The site on this target centres on a leucine that sits on a helix with an acidic residue just before it, so greasy and charged surface lie side by side. The target is a DUF6471 domain-containing protein from Aliarcobacter skirrowii, and the chain used here may be only one domain of it. The binder is a nanobody, a single antibody domain that makes contact mainly through three loops, CDR1 to CDR3. Structures and binding outcomes alike were computed with a model, not measured. Residues are numbered sequentially along each chain shown, not by an antibody scheme.

Target sequence: MIIYDTLPRNIVKSNMKLRGISSKQMVELLKLKGIEMDVKSFNNKMYRGSFSAVFFIKCLKAMNVKSIELDIFDEESFV

Starting nanobody: DVQLVESGGGLVQPGGSLRLSCAASESILSLESLAWYRQGPGEQRELVAVILPNGFDQYADSVKGRFTISRDNAKNMVYLLMSNLRPEDTAVYYCNRTDEGPWGQGTQVTVSS

Folding the sequences together gives this model.
């Protein structure tokens, strides 16, 4: 599995867990960002990990995520 | 069933502020996601703000930074503090659960230019 393929969904899911936001509640918050979807569709997107950058950003904005760390793939950090 | 009664609407000038209140029956609000909606003239009802049971809140982009949703679970109250009001905020405002239970009468907010 390419780690880049899982990183976006892992970022979304980890921020949901940190904030105590369920998939049902996430769908409620996404309505405020102009996204209409049911919980099953949201869970499918999280399972597949394939969604647009716009959807990803809206998920983060819906949770008030201010920053994300991407440096876990920085080869220099293994030294 | 939870009954939700909105109040606090009125006529206000652009740039003004209002605080809307929503009184709930003795049902449990502390376990519910609660929301404010609004319906302008000839428009569909739209979601404006959400507050989750854990206190997390979020807003429609059109009102973010100007509106604040809050709750007082001890009093079974939900509030919407509206500031820097604009004519386009003119609507009937409704309080409800996010899964859309029965609607109350709403409270009219009119922002007159």
């Amino acid at each position: 599995m390419i780690i880049y393929d899982t990183l976006p969904r892992n970022i979304v899911k980890s921020n949901m867990k940190l904030r105590g936001i369920s998939s049902k509640q996430m769908v409620e918050l996404l309505k405020l960002k102009g996204i209409e979807m049911d919980v099953k569709s949201f869970n499918n997107k999280m399972y597949r990990g394939s969604f647009s950058a716009v959807f990803f950003i809206k998920c983060l904005k819906a949770m008030n995520v201010k920053s994300i760390e991407l440096d876990i793939f920085d080869e220099e950090s293994f030294v | 069933d939870v009954q939700l009664v909105e109040s606090g609407g009125g006529l206000v000038q652009p740039g003004g502020s209002l605080r809307l209140s929503c009184a709930a029956s003795e049902s449990i609000l502390s376990l519910e996601s609660l929301a404010w909606y609004r319906q302008g003239p000839g428009e569909q009802r739209e979601l404006v703000a959400v507050i989750l049971p854990n206190g997390f809140d979020q807003y429609a982009d059109s009102v973010k930074g100007r509106f604040t949703i809050s709750r007082d679970n001890a009093k079974n109250m939900v509030y919407l503090l509206m500031s820097n009001l604009r004519p386009e905020d003119t609507a009937v405002y409704y309080c409800n659960r996010t899964d859309e239970g029965p609607w109350g009468q709403g409270t009219q907010v009119t922002v007159s230019s």

The leucine is L29 and its acidic neighbour is E28. On the same helix are K24, Q25, L32 and K33. Loop residues I21 and S22 lie to one side, and K61, A62, M63 and N64 complete the site.

In the starting design, CDR2 did most of the work. Binder residues V50, L52 and F56 packed against L29 and the greasy residues around it, N54 hydrogen-bonded to the backbone of R19, and Q58 reached K61, A62 and N64. In CDR1, S33 hydrogen-bonded to E28, as did T98 in CDR3. At the edge of the site, the binder's D61 formed a salt bridge with K33. This design was the first incumbent. Each candidate below was made from the incumbent of the moment and replaced it only if it was predicted to bind better.

## Q58F

The first mutation, Q58F, fell near the end of CDR2. What it did to binding, relative to the incumbent, was predicted to be a large reduction, and the starting design stayed in place. Q58 had been a busy residue: it packed on L32 and K33 of the target, hydrogen-bonded to the backbone of K61 and A62, and hydrogen-bonded to N64 as well. With phenylalanine there, the model could not settle on a reliable arrangement of the two proteins. A likely reason is that phenylalanine's side chain is greasy and cannot form hydrogen bonds, so it could not replace those made by glutamine.

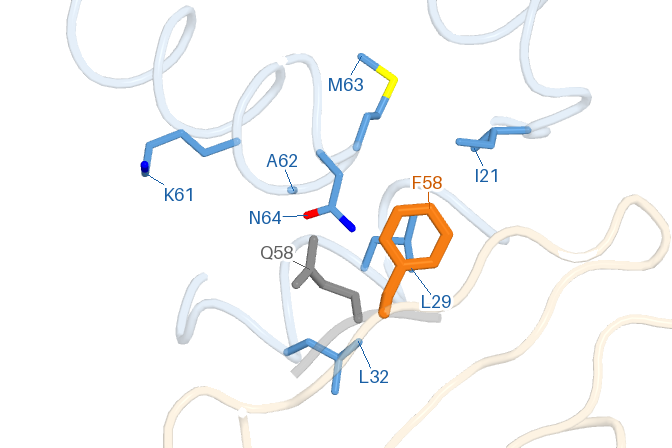
Close-up of Q58F, with the old side chain in gray, the new one in orange and target residues, including L32, K61, A62 and N64, in blue. In every panel, a dashed line is a polar contact in that particular model; the discussion ignores those that don't recur across predictions.

## V50N

The next candidate carried V50N, at the start of CDR2. With this mutation the overall complex was predicted to be far more loosely bound, and the incumbent was kept. V50 had packed on L29 and L32, two leucines of the target's helix. Asparagine is close to valine in size but polar, and no trustworthy pose came out of the model. The inference is that a polar amide is a poor partner for two leucines when it replaces a greasy side chain.

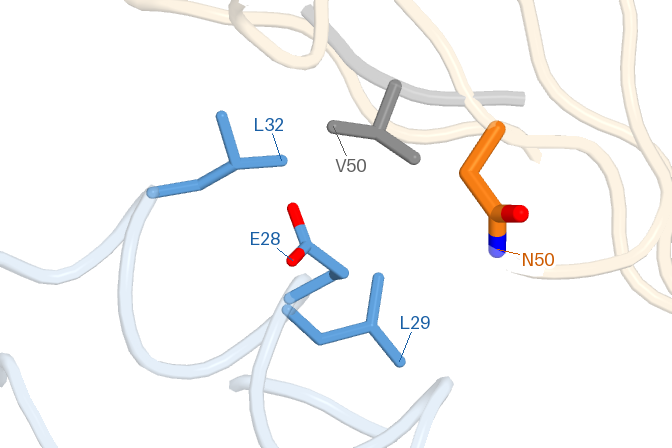
Close-up of V50N beside target residues E28, L29 and L32.

## T98R

This candidate moved to CDR3 with T98R. Where the mutation was made, the binder's affinity was predicted to be roughly preserved, so the incumbent did not change. T98 had hydrogen-bonded to E28 and packed against it. Arginine carries a positive charge, and a pairing with the acidic E28 might seem natural, but the modelled side chain held no steady contact with the target. Elsewhere, F56 of the binder lost its packing on N64. The contacts alone do not explain why these losses cost so little.

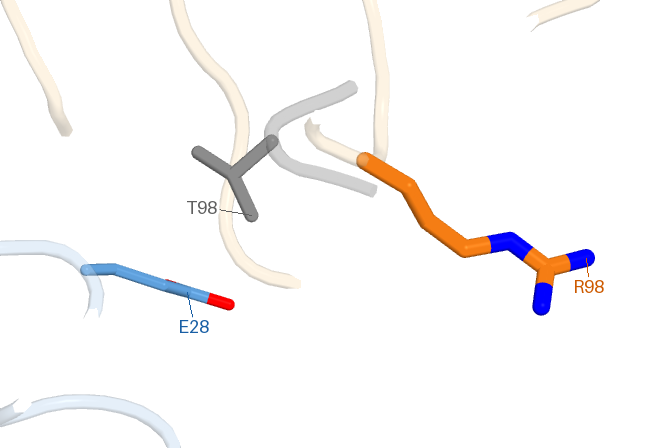
Close-up of T98R beside target residue E28.

## T98L

Here the same CDR3 position received leucine instead: T98L, again made from the starting design. Its effect on binding was predicted to be positive, and this candidate became the new incumbent. The hydrogen bond from T98 to E28 was gone, and L98 packed on Q25, E28 and L29 of the target. A plausible reason for the gain is that a larger, greasy side chain could cover L29, which threonine had not touched.

The whole pose shifted too, so the gain cannot be pinned to L98's own contacts. The binder's Y37 gained a hydrogen bond to E28 and L52 began packing on M63, while D99 came near E28, a pairing of like charges. In exchange, V50 lost its packing on L32, L52 lost Q25, and N54 lost its hydrogen bond to the backbone of R19.

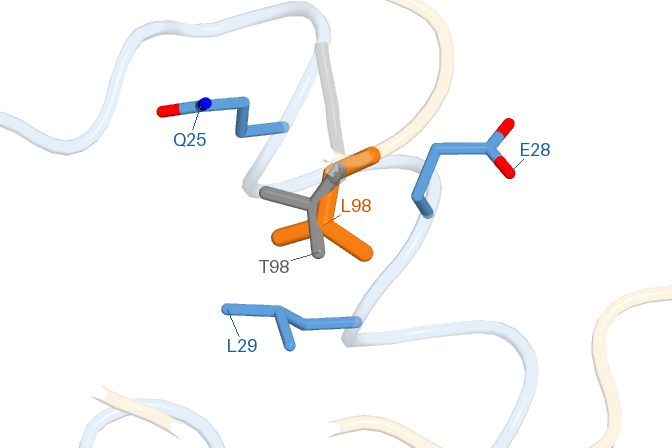
Close-up of T98L with the old binder laid onto the new pose, beside target residues Q25, E28 and L29.

## L52Q

With L98 now in place, the next mutation was L52Q in CDR2. Carrying it, the binder was predicted to form an interaction with the target that about matched the incumbent's, and it was not carried forward. L52 had packed on L29 and M63. Q52 gave up that greasy contact and hydrogen-bonded to the backbone of A62 instead. The near-even result suggests that the new hydrogen bond roughly paid for the lost packing.

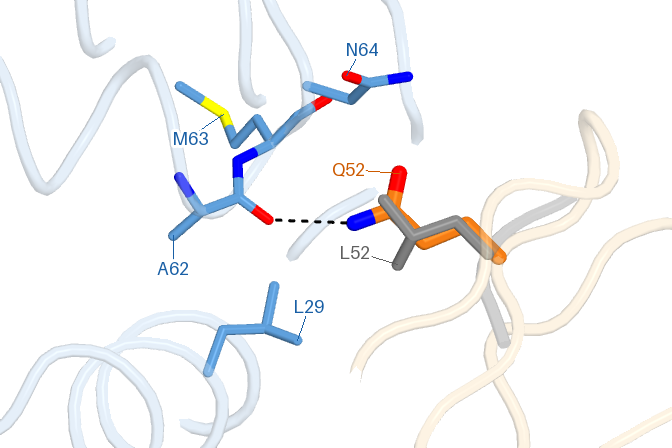
Close-up of L52Q beside target residues L29, A62, M63 and N64.

## L98I

This candidate returned to the newly placed leucine with L98I. What the mutation did to binding was predicted to be a large reduction, and L98 was retained. L98 had packed on Q25, E28 and L29, but with isoleucine the model found no dependable pose. The two side chains have the same atoms and are equally greasy, so the difference presumably lies in shape, since isoleucine branches closer to the backbone. Without a reliable pose, the contacts cannot show how that matters.

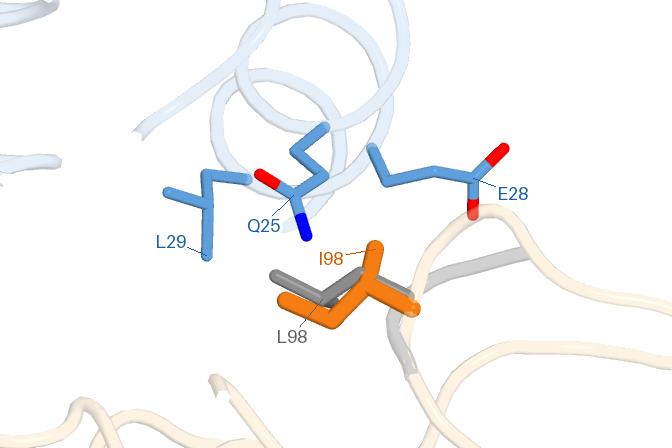
Close-up of L98I beside target residues Q25, E28 and L29.

## R97S

One residue earlier in CDR3 came R97S. With this mutation the overall complex was predicted to be more loosely bound, and the incumbent remained. The change swapped a long, positively charged side chain for a small, neutral one. Yet both R97 and S97 made only slight contact with the target, at Q25. The modelled contacts therefore do not explain the loss.

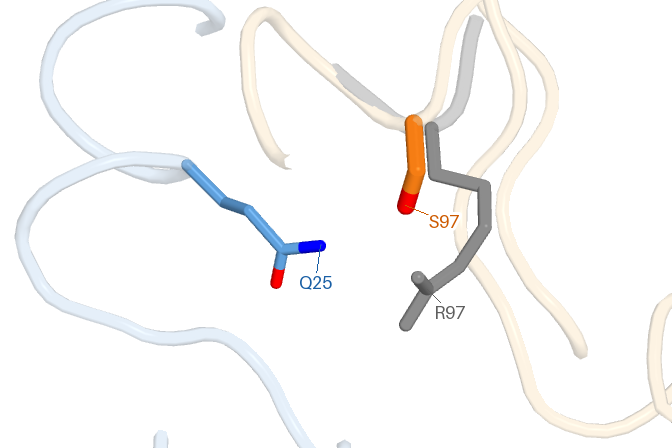
Close-up of R97S beside target residue Q25.

## L52F

Position 52 was then given an aromatic ring by L52F. Where this mutation was made, the binder's affinity was predicted to slip, and leucine was kept. On its own contacts, F52 looked like a gain: it packed on R19, I21, L29 and M63, where L52 had reached only L29 and M63. Nearby, P53 packed on R19, the backbone of D57 hydrogen-bonded to N64, and Q58 picked up the backbone of K61.

The costs lay mostly elsewhere. Q58 lost its hydrogen bond to the backbone of A62, L98 no longer packed on E28, and D99 came away from K24. The larger ring may have disturbed the fit in CDR3, which would explain why more contact at position 52 did not help.

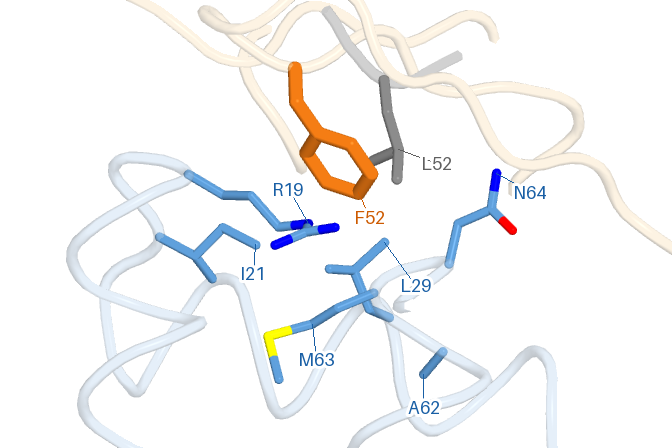
Close-up of L52F beside target residues R19, I21, L29, A62, M63 and N64.

## L52V

The next candidate made the same side chain smaller, with L52V. The effect on binding was predicted to be strongly negative, so L52 stayed. The packing that leucine made on L29 and M63 could not be followed into the new model, which gave no reliable pose. Valine is just as greasy in character but shorter, and it may not have filled the space between binder and target.

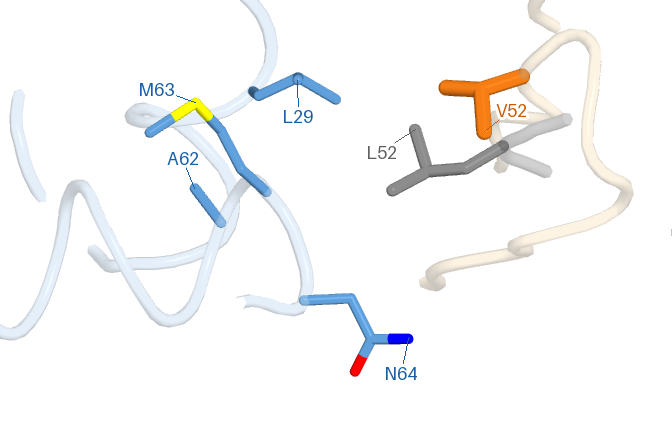
Close-up of L52V beside target residues L29, A62, M63 and N64.

## L52K

Position 52 next received a charged side chain, through L52K. Carrying it, the binder was predicted to form a much weaker interaction with the target than the incumbent's, and the mutation was dropped. Again no credible pose emerged to replace L52's packing on L29 and M63. Lysine is long enough to reach, but it is positively charged. Since the neutral, polar Q52 had been tolerated, charge seems a better explanation than polarity alone.

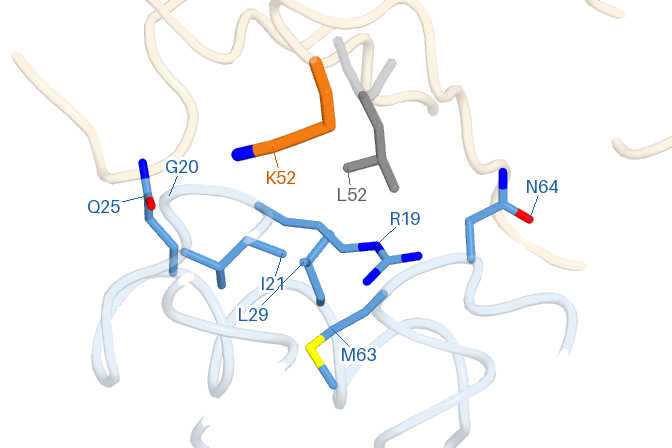
Close-up of L52K beside target residues that include R19, I21, L29 and M63.

## L98Q

Back in CDR3, L98Q put a polar side chain of similar length where leucine had been. What it did to binding was predicted to be a large reduction, and the incumbent held. L98's packing on Q25, E28 and L29 had no dependable counterpart in the new model. Glutamine could in principle hydrogen-bond to Q25 or E28, but it is a weaker match for L29, and that probably counted against it.

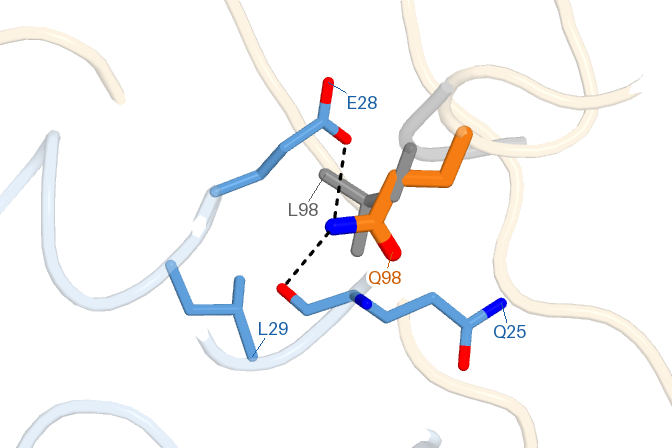
Close-up of L98Q beside target residues Q25, E28 and L29.

## E100D

Further along CDR3, E100D kept the negative charge but shortened the side chain. With this mutation the overall complex was predicted to be more loosely bound, and glutamate was kept. E100 had hydrogen-bonded to S22 and Q25 of the target and packed on K24 and Q25. D100 only grazed S22 and Q25. As the charge is the same, the shorter reach of aspartate is the likely cause.

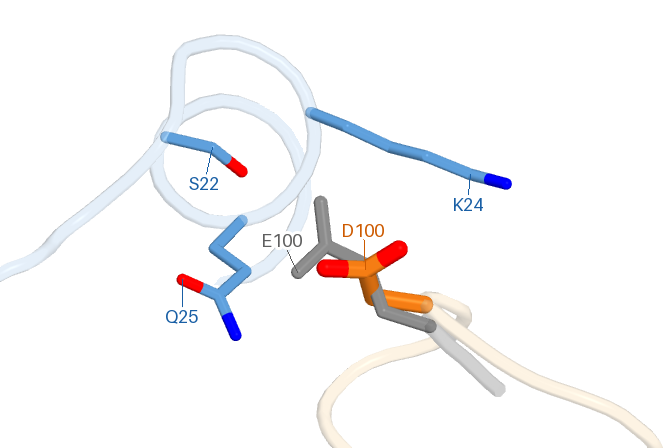
Close-up of E100D beside target residues S22, K24 and Q25.

## Y59F

This candidate carried Y59F, which removes a hydroxyl group from a residue at the end of CDR2. Where the mutation was made, the binder's affinity was predicted to be about preserved, and the incumbent was left as it was. Y59 had made only marginal contact with L32 of the target, and F59 did the same. The simplest inference is that the hydroxyl was doing little at this interface.

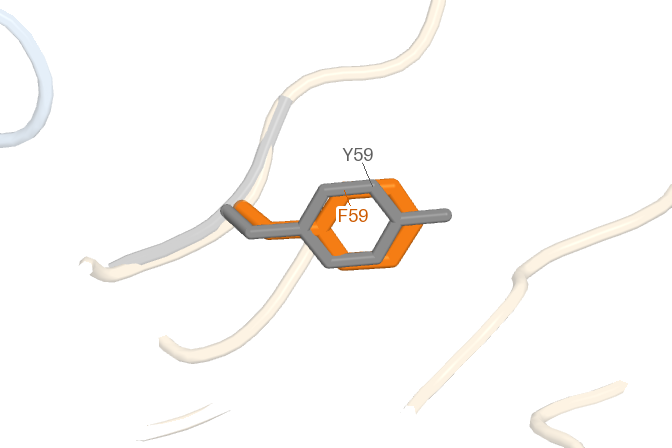
Close-up of Y59F, where no target residue is close enough to be drawn.

## V50Y

Position 50 came up again with V50Y. The effect on binding was predicted to be positive, and the candidate became the new incumbent, now with both L98 and Y50. V50 had packed on L29 alone since the pose shifted. Y50 packed on L29 and L32 and also hydrogen-bonded to the backbone of A62. Tyrosine offers a broad greasy ring together with a polar hydroxyl, which suits a spot where leucines sit near exposed backbone.

There was some trading nearby: L52 no longer packed on L29, and Q58 lost its own hydrogen bond to the backbone of A62.

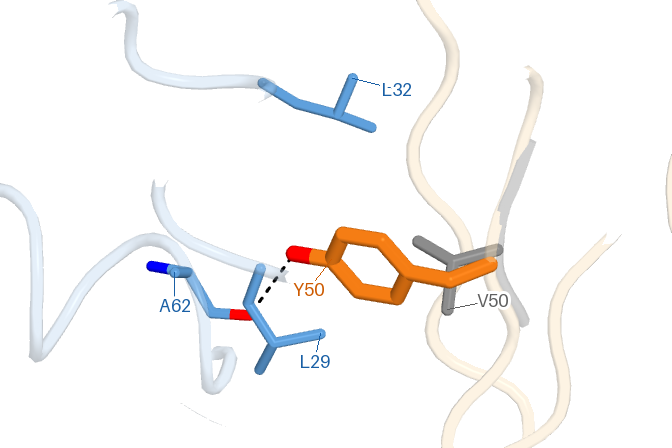
Close-up of V50Y beside target residues L29, L32 and A62.

## Y50W

The new tyrosine was then exchanged for another aromatic residue, by Y50W. Carrying it, the binder was predicted to form a far weaker interaction with the target than the incumbent's, so Y50 was kept. Tyrosine's packing on L29 and L32 and its hydrogen bond to the backbone of A62 gave way to a model with no reliable pose. Tryptophan is also aromatic, but it is bulkier and may simply not have fitted.

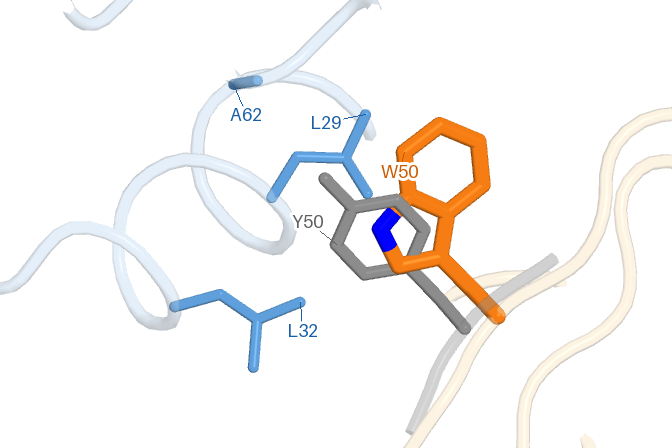
Close-up of Y50W beside target residues L29, L32 and A62.

## N54D

In the middle of CDR2, N54D replaced a neutral amide with a negatively charged side chain of almost the same size. What this mutation did to binding, relative to the incumbent, was predicted to be an improvement, and the candidate took over as incumbent. N54 had made only passing contact with N64 of the target, whereas D54 hydrogen-bonded to it. That new bond is a reasonable explanation for the gain, though not a proven one.

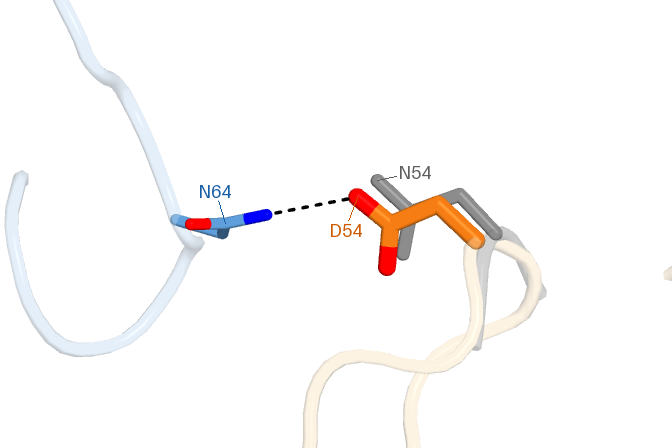
Close-up of N54D beside target residue N64.

## The final design

The last incumbent was also the best design overall. It combined T98L, V50Y and N54D, and it was predicted to bind far better than the starting nanobody.

Final nanobody: DVQLVESGGGLVQPGGSLRLSCAASESILSLESLAWYRQGPGEQRELVAYILPDGFDQYADSVKGRFTISRDNAKNMVYLLMSNLRPEDTAVYYCNRLDEGPWGQGTQVTVSS

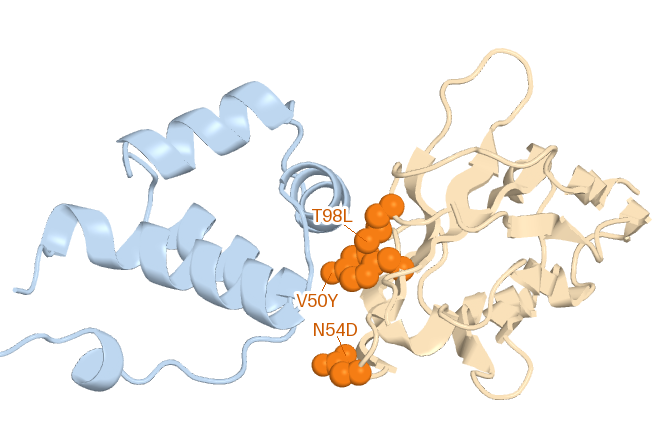
The whole final complex, with the target in pale blue, the binder in pale orange and the side chains that differ from the start, Y50, D54 and L98, as orange spheres.

## What this target wants from a binder

The predictions favor a binder that covers L29 and L32 with well-fitted greasy side chains and surrounds them with precise hydrogen bonds. Position 98 favors leucine, which packs on Q25, E28 and L29. Isoleucine and glutamine were both predicted to be much worse there, so neither greasiness nor length was enough alone. Position 50 favors tyrosine, which joins packing on the leucines to a hydrogen bond with the backbone of A62. Asparagine in place of the original valine, and tryptophan in place of tyrosine, both look best avoided.

Position 52 favors a side chain of leucine's length without a charge. Glutamine was about as good, phenylalanine was worse, and valine and lysine were much worse. Position 54 favors aspartate, which can hydrogen-bond to N64.

Other positions are better left alone. Q58 favors its polar side chain, which hydrogen-bonds to K33 in the final model, and phenylalanine was costly there. E100 appears to need glutamate's full length to hold S22 and Q25. R97 is worth keeping over serine, although the contacts do not say why. Position 59 seems indifferent to the loss of its hydroxyl.

A wider caution is that gaining contacts at one residue is not enough if its neighbours lose theirs, as L52F suggested. All of this rests on computed models, and whether any of these designs really binds is unknown.